# Designing an antibody against a bacterial DUF4160 protein

A patch of protein surface that mixes hydrophobic side chains, exposed backbone and charged groups poses a chemical problem. A binder has to cover the nonpolar parts without stripping water from polar groups that it cannot pair with. Here the patch is a helix and its neighboring loops and strands on a bacterial DUF4160 domain-containing protein, and the binder is an antibody Fv.

Target sequence: MPTVLREKGFRFYFYSHEPNEPPHVHVDKGGASAKFWLQTGGVASATGFSAHDLTALHRLVRERRMKLLEAWHDFFGT

Starting design: VH: EVQLVQSGAEVKKPGASVKVSCKASGYTFTDYHMHWVRQAPGQGLEWIGGIFPIIGFRYYRRKFQGRVTMTADTSTSTVYMELSSLRSEDTAVYYCARDASSEDKQSAGLAYWGQGTLVTVSS VL: DVQVTQSPSSLSASVGDRVTITCRSSQSLLRSDGYNGLSWYLHKPGKAPQLLIYDASKLASGVPDRFSGSGSGTDFTLTISSLQPEDFATYYCLQTLPLPETFGQGTKVEIK

In silico complex, binder last:
């Protein structure tokens, strides 16, 4: 599971076994985790985060969208 | 001064929908979450869900998933909560409430509340 | 979902009494940055809830200092040092970490 970004204590990474899903990124910090769709910035799933954490992550995913999409396509060969 | 003004009381039949509005003033509407909380007669407070207005970020408690939709109109600084497939158990006072902190900081509690909207569901 | 349980469910007290209400969470509400996702509210019939305490122990703006909060992790306490006539109400804790946010069942404080 390659880490593609670390920012504000969050770790952003991909699962290698999800090549056929739409572009997305996994995020963790401590015991909390979430999945964001890169096309929309929307939350696909979340566990352990507060509302304020998810809002901050949503903004960060949108701000870094181009970098994260480039990393996705490089990783999955698309 | 921060103010949250809600729409008036509603009487509905089972199976109908209700849409409650919450008009905000006195602050930058897009910087803060809006929450919805209800209290049924003889019951405690129940958190329904929340929305961050500018990007439409939404989270609903599971029991309301599929029946509730929260939306925001930034041009009027108004948040809406729509609850569909109403049952008698949905009879309650519905409140909008704003966190004291902006969205990128930890919660400082729900400091600002609307006056409440009574929704009565009866045959 | 995180469950928060208040104790007692109700109590009778007189003006001037010290009142203690507890809130217990089914999992820790303490983050690594020291934030506790727990707040306390006062609610009277026909009125909106009023925020008293946030981050377990921080007094909200405009709230009298007879109210105090303590605790961390799973066990939290609201204390009213000297009960006043306006303090007869139902009190709720709210956990805000993680989603969904969840209220305790409430503690009704009644005049003796």

All structures and outcomes here come from computational prediction, not measurement, and real binding may differ. Antibody residues are marked heavy or light and numbered sequentially along each chain, not by an antibody numbering scheme. Each variant is made from, and compared with, the best design so far, called the baseline.

At the start, heavy Phe52, Ile55 and Phe57 of the CDR-H2 loop cover target Val43, Leu54, Thr55 and His58. Heavy His33 faces the beginning of the helix, and CDR-L3 follows the loop leading into it. Salt bridges join heavy Glu103 to target Arg59 and light Arg31 to target Asp53, although light Arg31 also lies near the positive charge of target Lys29.

## CDR-H1 and CDR-L3 at the start of the helix

What happens when heavy H33R/S102T is combined with light E101D? Predicted affinity decreases sharply. In the baseline, heavy His33 rests against target Ala51 and His52 and hydrogen bonds to Thr55. Light Glu101 grazes target Ala51, while heavy Ser102 has no consistent partner. The variant cannot be placed reliably on the target, so its contacts are unknown. A long, charged arginine may fit poorly against the helix, but any of the edits could be responsible.

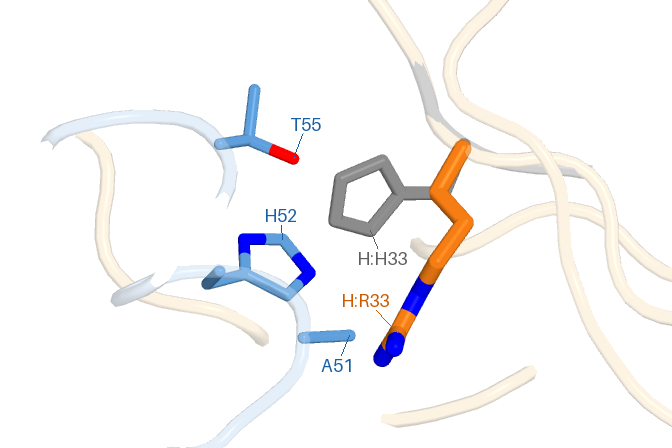
Heavy H33R, with the variant overlaid on the earlier pose, showing the old side chain in gray, the new one in orange and target Ala51, His52 and Thr55 in blue. Throughout, dashed lines are the polar contacts of just the one model drawn; the text goes by what most predictions agree on, which may be fewer bonds.

How does heavy S107G fare together with light P98Y/L99M? This variant is a much poorer predicted binder. Before the edits, light Pro98 lies against target Gly48, and light Leu99 contacts target Ser50 and Ala51 while its backbone hydrogen bonds to that of Phe49. Heavy Ser107 just reaches target His52. Afterward, no dependable binding arrangement emerges. Removing a proline and adding a glycine could loosen both CDR3 loops, though the edits cannot be judged separately.

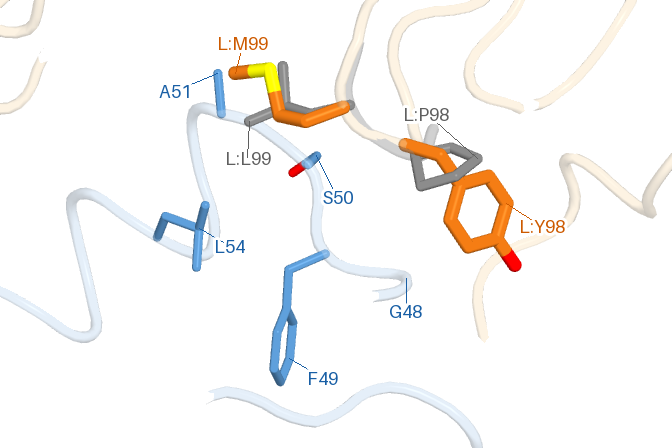
Light P98Y/L99M, with the variant overlaid on the earlier pose, beside target Gly48, Phe49, Ser50 and Ala51.

What about heavy H33Y with light P98G/L99V? The combination is strongly disfavored by the calculation. It alters both the ring facing target Ala51, His52 and Thr55 and the light chain segment running along target Gly48 to Ala51, and again the pose is uncertain. Flexible glycine and branched valine might reshape CDR-L3, but their effects cannot be separated from that of the tyrosine.

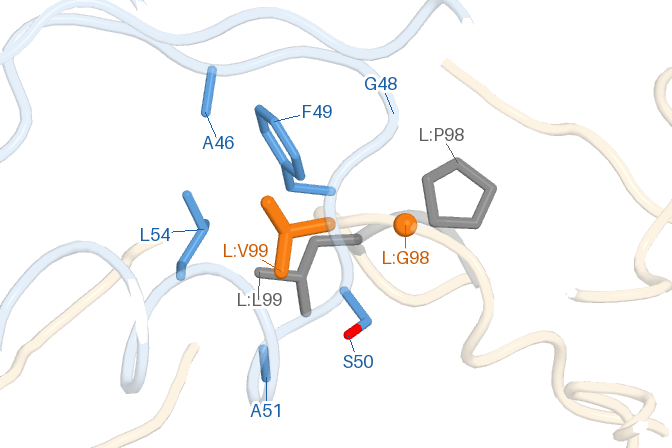
Light P98G/L99V near target Ala46, Gly48, Phe49, Ser50 and Ala51.

What does heavy H33F do on its own? Predicted affinity increases, and this variant becomes the baseline. Phenylalanine keeps the contact with target Ala51 but gives up His52 and the hydrogen bond to Thr55. The antibody also shifts: heavy Phe52 reaches target Leu54, and heavy Ile55 gains contact with target Phe36 and a backbone-to-backbone hydrogen bond with Val43. In exchange, light Pro98 leaves target Gly48, and light Leu99 loses its bond to target Phe49. The nonpolar ring seems to allow a pose that seats CDR-H2 more closely.

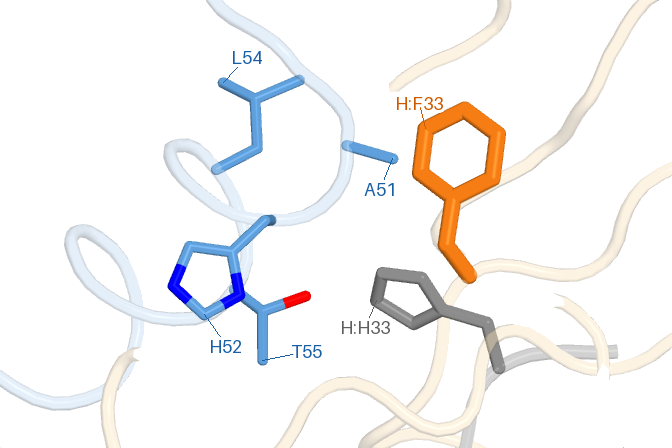
Heavy H33F beside target Ala51, His52, Leu54 and Thr55.

## CDR-H2 and the light chain edge

How does the interface respond to heavy F52L? The edit is predicted to diminish binding. Heavy Phe52 spans target Leu54, Thr55 and His58, whereas leucine retains only His58. Nearby, heavy Ile55 loses target Phe36, Leu54 and its backbone bond to Val43. Light Leu99 recovers its bond to target Phe49 and its contact with Ala51, apparently too little to compensate. The broad aromatic ring probably both covers the helix and positions the rest of its loop.

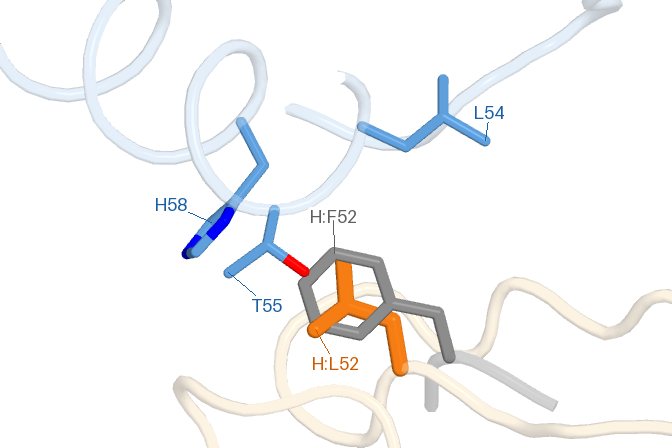
Heavy F52L facing target Leu54, Thr55 and His58.

What follows from pairing heavy I55L with light E101S? The result is a far poorer predicted binder. In the baseline, heavy Ile55 nestles among target Phe36, Val43, Leu54 and His58, while light Glu101 only brushes target Ala51. The variant has no trustworthy pose to compare. Leucine is as large as isoleucine but branches differently, so shape may matter here, although losing the glutamate could equally be the cause.

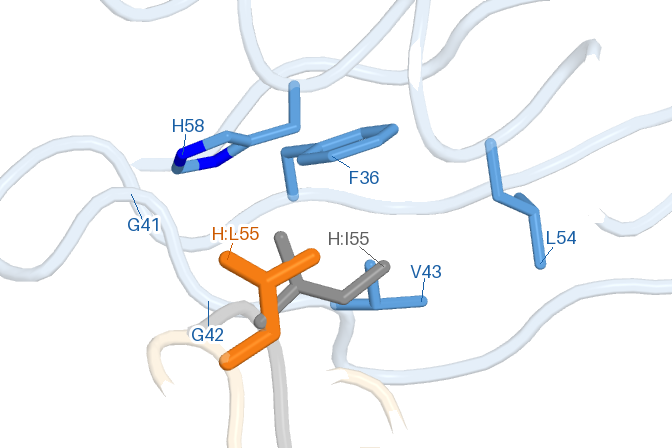
Heavy I55L among target Phe36, Gly42, Val43, Leu54 and His58.

What is the effect of light P98A alone? It is predicted to be neutral, and the baseline stays. Since the pose shifted, light Pro98 has had no stable contact with the target, and alanine only skims target Ser50. The proline ring appears dispensable in this pose.

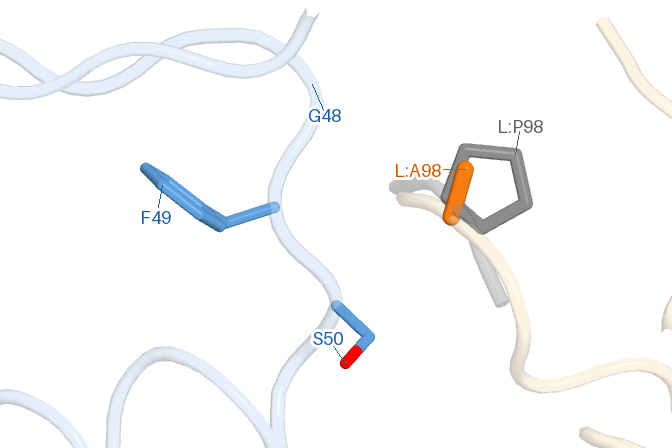
Light P98A next to target Gly48, Phe49 and Ser50.

And if light P98A comes with heavy I54A? The pair is predicted to boost binding, and both edits enter the baseline. Heavy Ala54 contacts target His58 as the isoleucine did, and heavy Asp31 gains a hydrogen bond to that histidine. Light Ala98 again only skims target Ser50. Because P98A alone is neutral, I54A is the likely source of the gain. Trimming the side chain may give the aspartate room to approach.

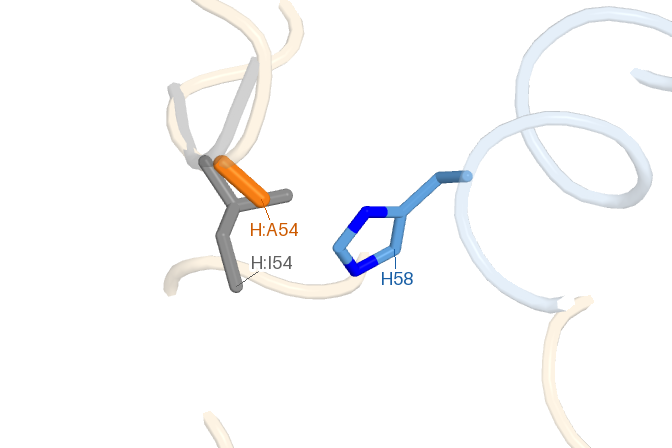
Heavy I54A beside target His58.

Where does heavy F52S/K105V lead? Predicted affinity decreases greatly. Heavy Ser52 scarcely reaches target Thr55, where phenylalanine covered Leu54, Thr55 and His58. The pose moves, heavy Ala54 leaves target His58, and heavy Asp31 loses its links to target His58 and Arg62. Backbone hydrogen bonds appear from heavy Val105 and Ser102 to target His52, and from heavy Ile55 to target Arg62, but light Arg31 approaches the like charge of target Lys29. Since heavy Lys105 had no regular partner, the missing ring is the likelier cause, though it is not isolated here.

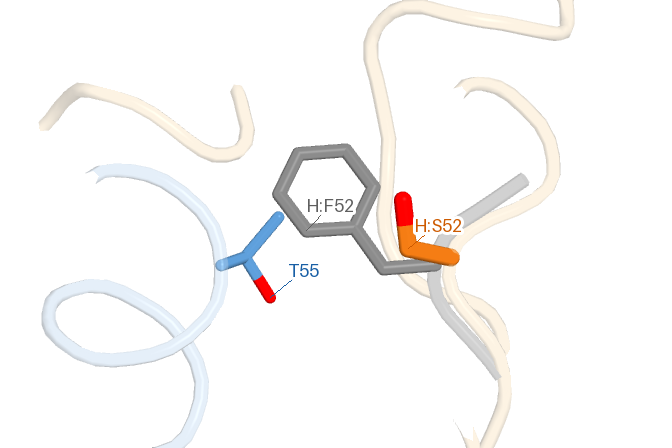
Heavy F52S near target Thr55, with the old binder overlaid on the new pose.

## The CDR3 loops

What comes of heavy S107Q with light L99M? Predicted affinity is essentially unchanged, so neither edit is kept. Heavy Ser107 makes a backbone hydrogen bond to target His52 that the glutamine lacks, although heavy Ser101 now meets that histidine. Light Met99 extends the leucine's contact with target Ser50 to include Ala51. These small gains and losses may cancel.

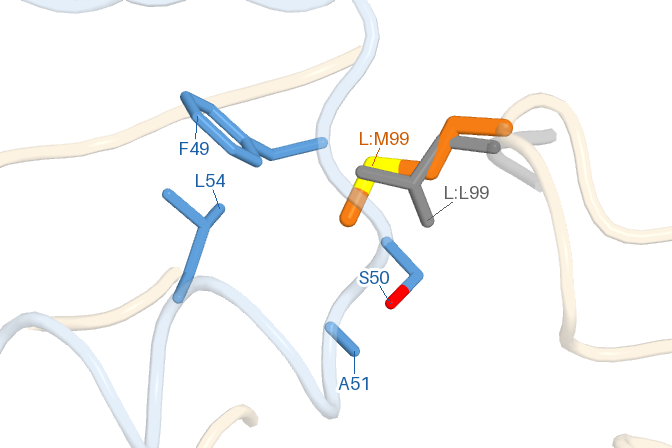
Light L99M alongside target Phe49, Ser50, Ala51 and Leu54.

How does heavy Q106D perform with light A60E/L97R? The set is predicted to be beneficial, and all three edits are carried forward. Heavy Gln106 only grazed target His52, whereas the aspartate makes a backbone hydrogen bond to it and a salt bridge with target Arg59. Light position 60 has no lasting target contact before or after. Light Arg97 brushes target Ser50, as the leucine did, and now also Asp53. The new charge pair is the most plausible explanation, but no variant tests it alone.

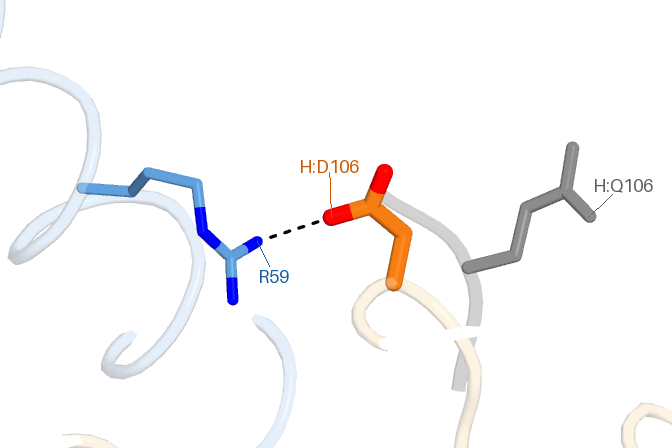
Heavy Q106D and target Arg59, with the old binder overlaid on the new pose.

What does light E101Y do by itself? It is predicted to be strongly deleterious. Where glutamate hardly met target Ala51, tyrosine lies against Ser50 and Ala51 and hydrogen bonds to the Ala51 backbone. Light Leu99 also regains its bond to target Phe49, and heavy Glu103 contacts target Arg59. However, heavy Asp106 loses its salt bridge, heavy Ile55 leaves target Leu54, and light Arg31 leaves target His52. The local gains seem to come at the expense of more valuable contacts elsewhere.

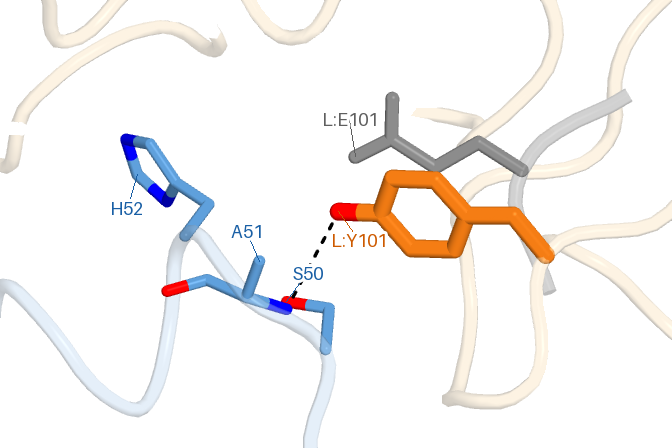
Light E101Y beside target Ser50, Ala51 and His52.

## The heavy chain along the helix

What difference does the added hydroxyl of heavy F33Y make? The edit is disfavored by the calculation. Both rings rest on target Ala51, and the only contact lost is between heavy Ile55 and target Gly42. The contacts explain little here, though burying a hydroxyl without a partner could carry a cost.

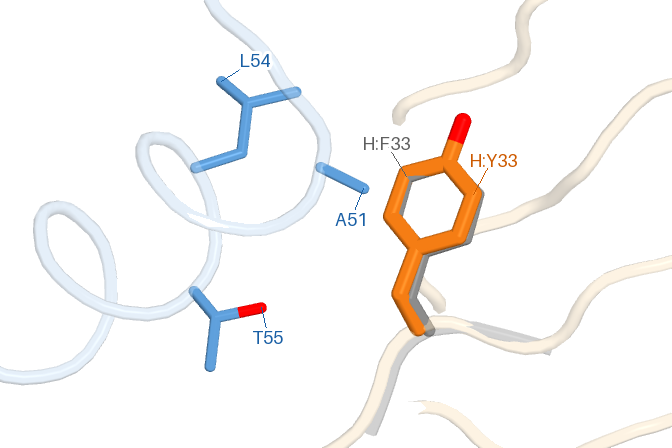
Heavy F33Y near target Ala51, Leu54 and Thr55.

How does heavy T30A compare with the baseline? It is predicted to be neutral and is not retained. Neither threonine nor alanine engages the target consistently. Heavy Asp31 gains packing against target His58, while heavy Ile55 loses target Gly42 and light Ser32 loses a hydrogen bond to target Lys29, with little apparent net effect.

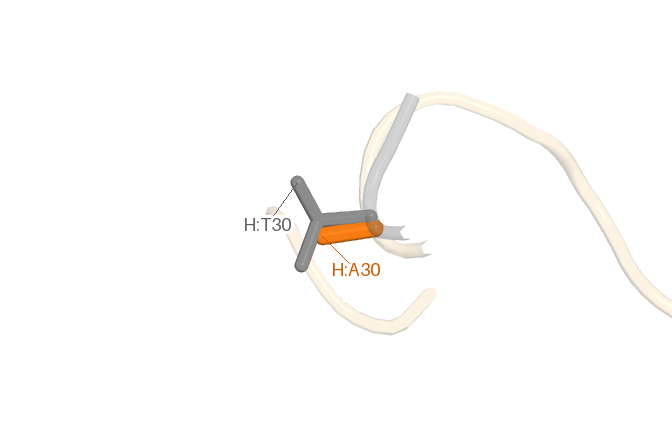
Heavy T30A, with no target residue close enough to be drawn.

What happens with heavy F52L/K105V? Predicted affinity decreases. Heavy Leu52 holds target Leu54 and His58 but loses Thr55, and heavy Val105 lacks the lysine's faint contact with target Arg59. Heavy Ile55 leaves target Leu54. Heavy Asp106 still hydrogen bonds to target His52, though no longer through its backbone, and its salt bridge is gone. The outcome agrees with F52L alone on an earlier baseline, while the valine's share remains unclear.

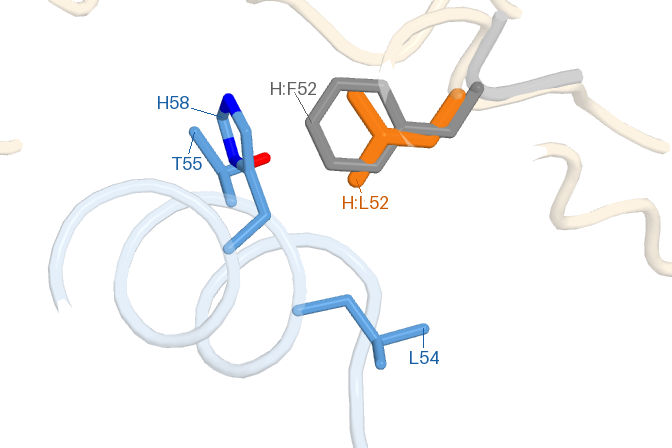
Heavy F52L against target Leu54, Thr55 and His58.

## The whole interface

The best design carries heavy H33F/I54A/Q106D and light A60E/L97R/P98A. It is a far better predicted binder than the starting design, and its interface is modelled with confidence.

Final design: VH: EVQLVQSGAEVKKPGASVKVSCKASGYTFTDYFMHWVRQAPGQGLEWIGGIFPAIGFRYYRRKFQGRVTMTADTSTSTVYMELSSLRSEDTAVYYCARDASSEDKDSAGLAYWGQGTLVTVSS VL: DVQVTQSPSSLSASVGDRVTITCRSSQSLLRSDGYNGLSWYLHKPGKAPQLLIYDASKLESGVPDRFSGSGSGTDFTLTISSLQPEDFATYYCLQTRALPETFGQGTKVEIK

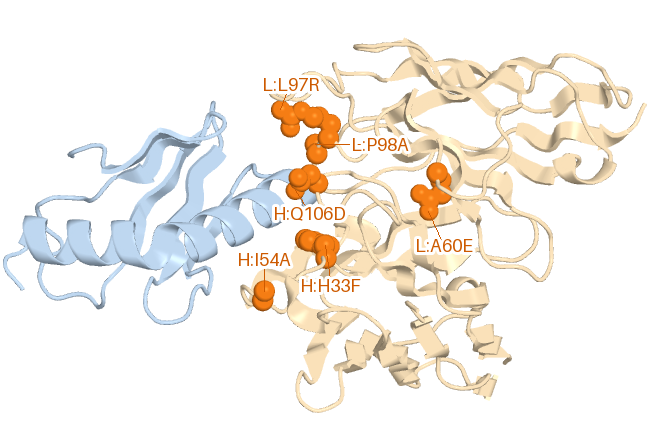
The final complex, with the target in pale blue, the binder in pale orange and side chains that differ from the start as orange spheres.

The predictions favor a hydrophobic center built on CDR-H2. Heavy Phe52 covers target Leu54, Thr55 and His58. Heavy Ile55 fits among target Phe36, Gly42, Val43, Leu54 and His58 and pairs with the Val43 backbone. Heavy Phe57, never varied, covers target Val43, Ala46 and Leu54. Phenylalanine is preferred at heavy 33, over target Ala51, and a small side chain appears to suit heavy 54.

Around this center, the favored design places acidic heavy Asp31 and Asp106 opposite target Arg62 and Arg59, respectively. Heavy Ala108 and light Arg31 contact target His52, light Ser32 hydrogen bonds to target Lys29, and light Leu99 rests on target Ser50.

The predictions argue against shrinking the ring at heavy 52 or making heavy 33 more polar. They also favor keeping light Glu101 despite its slight contact: every variant that replaces it is a much poorer predicted binder, although only tyrosine is tested alone.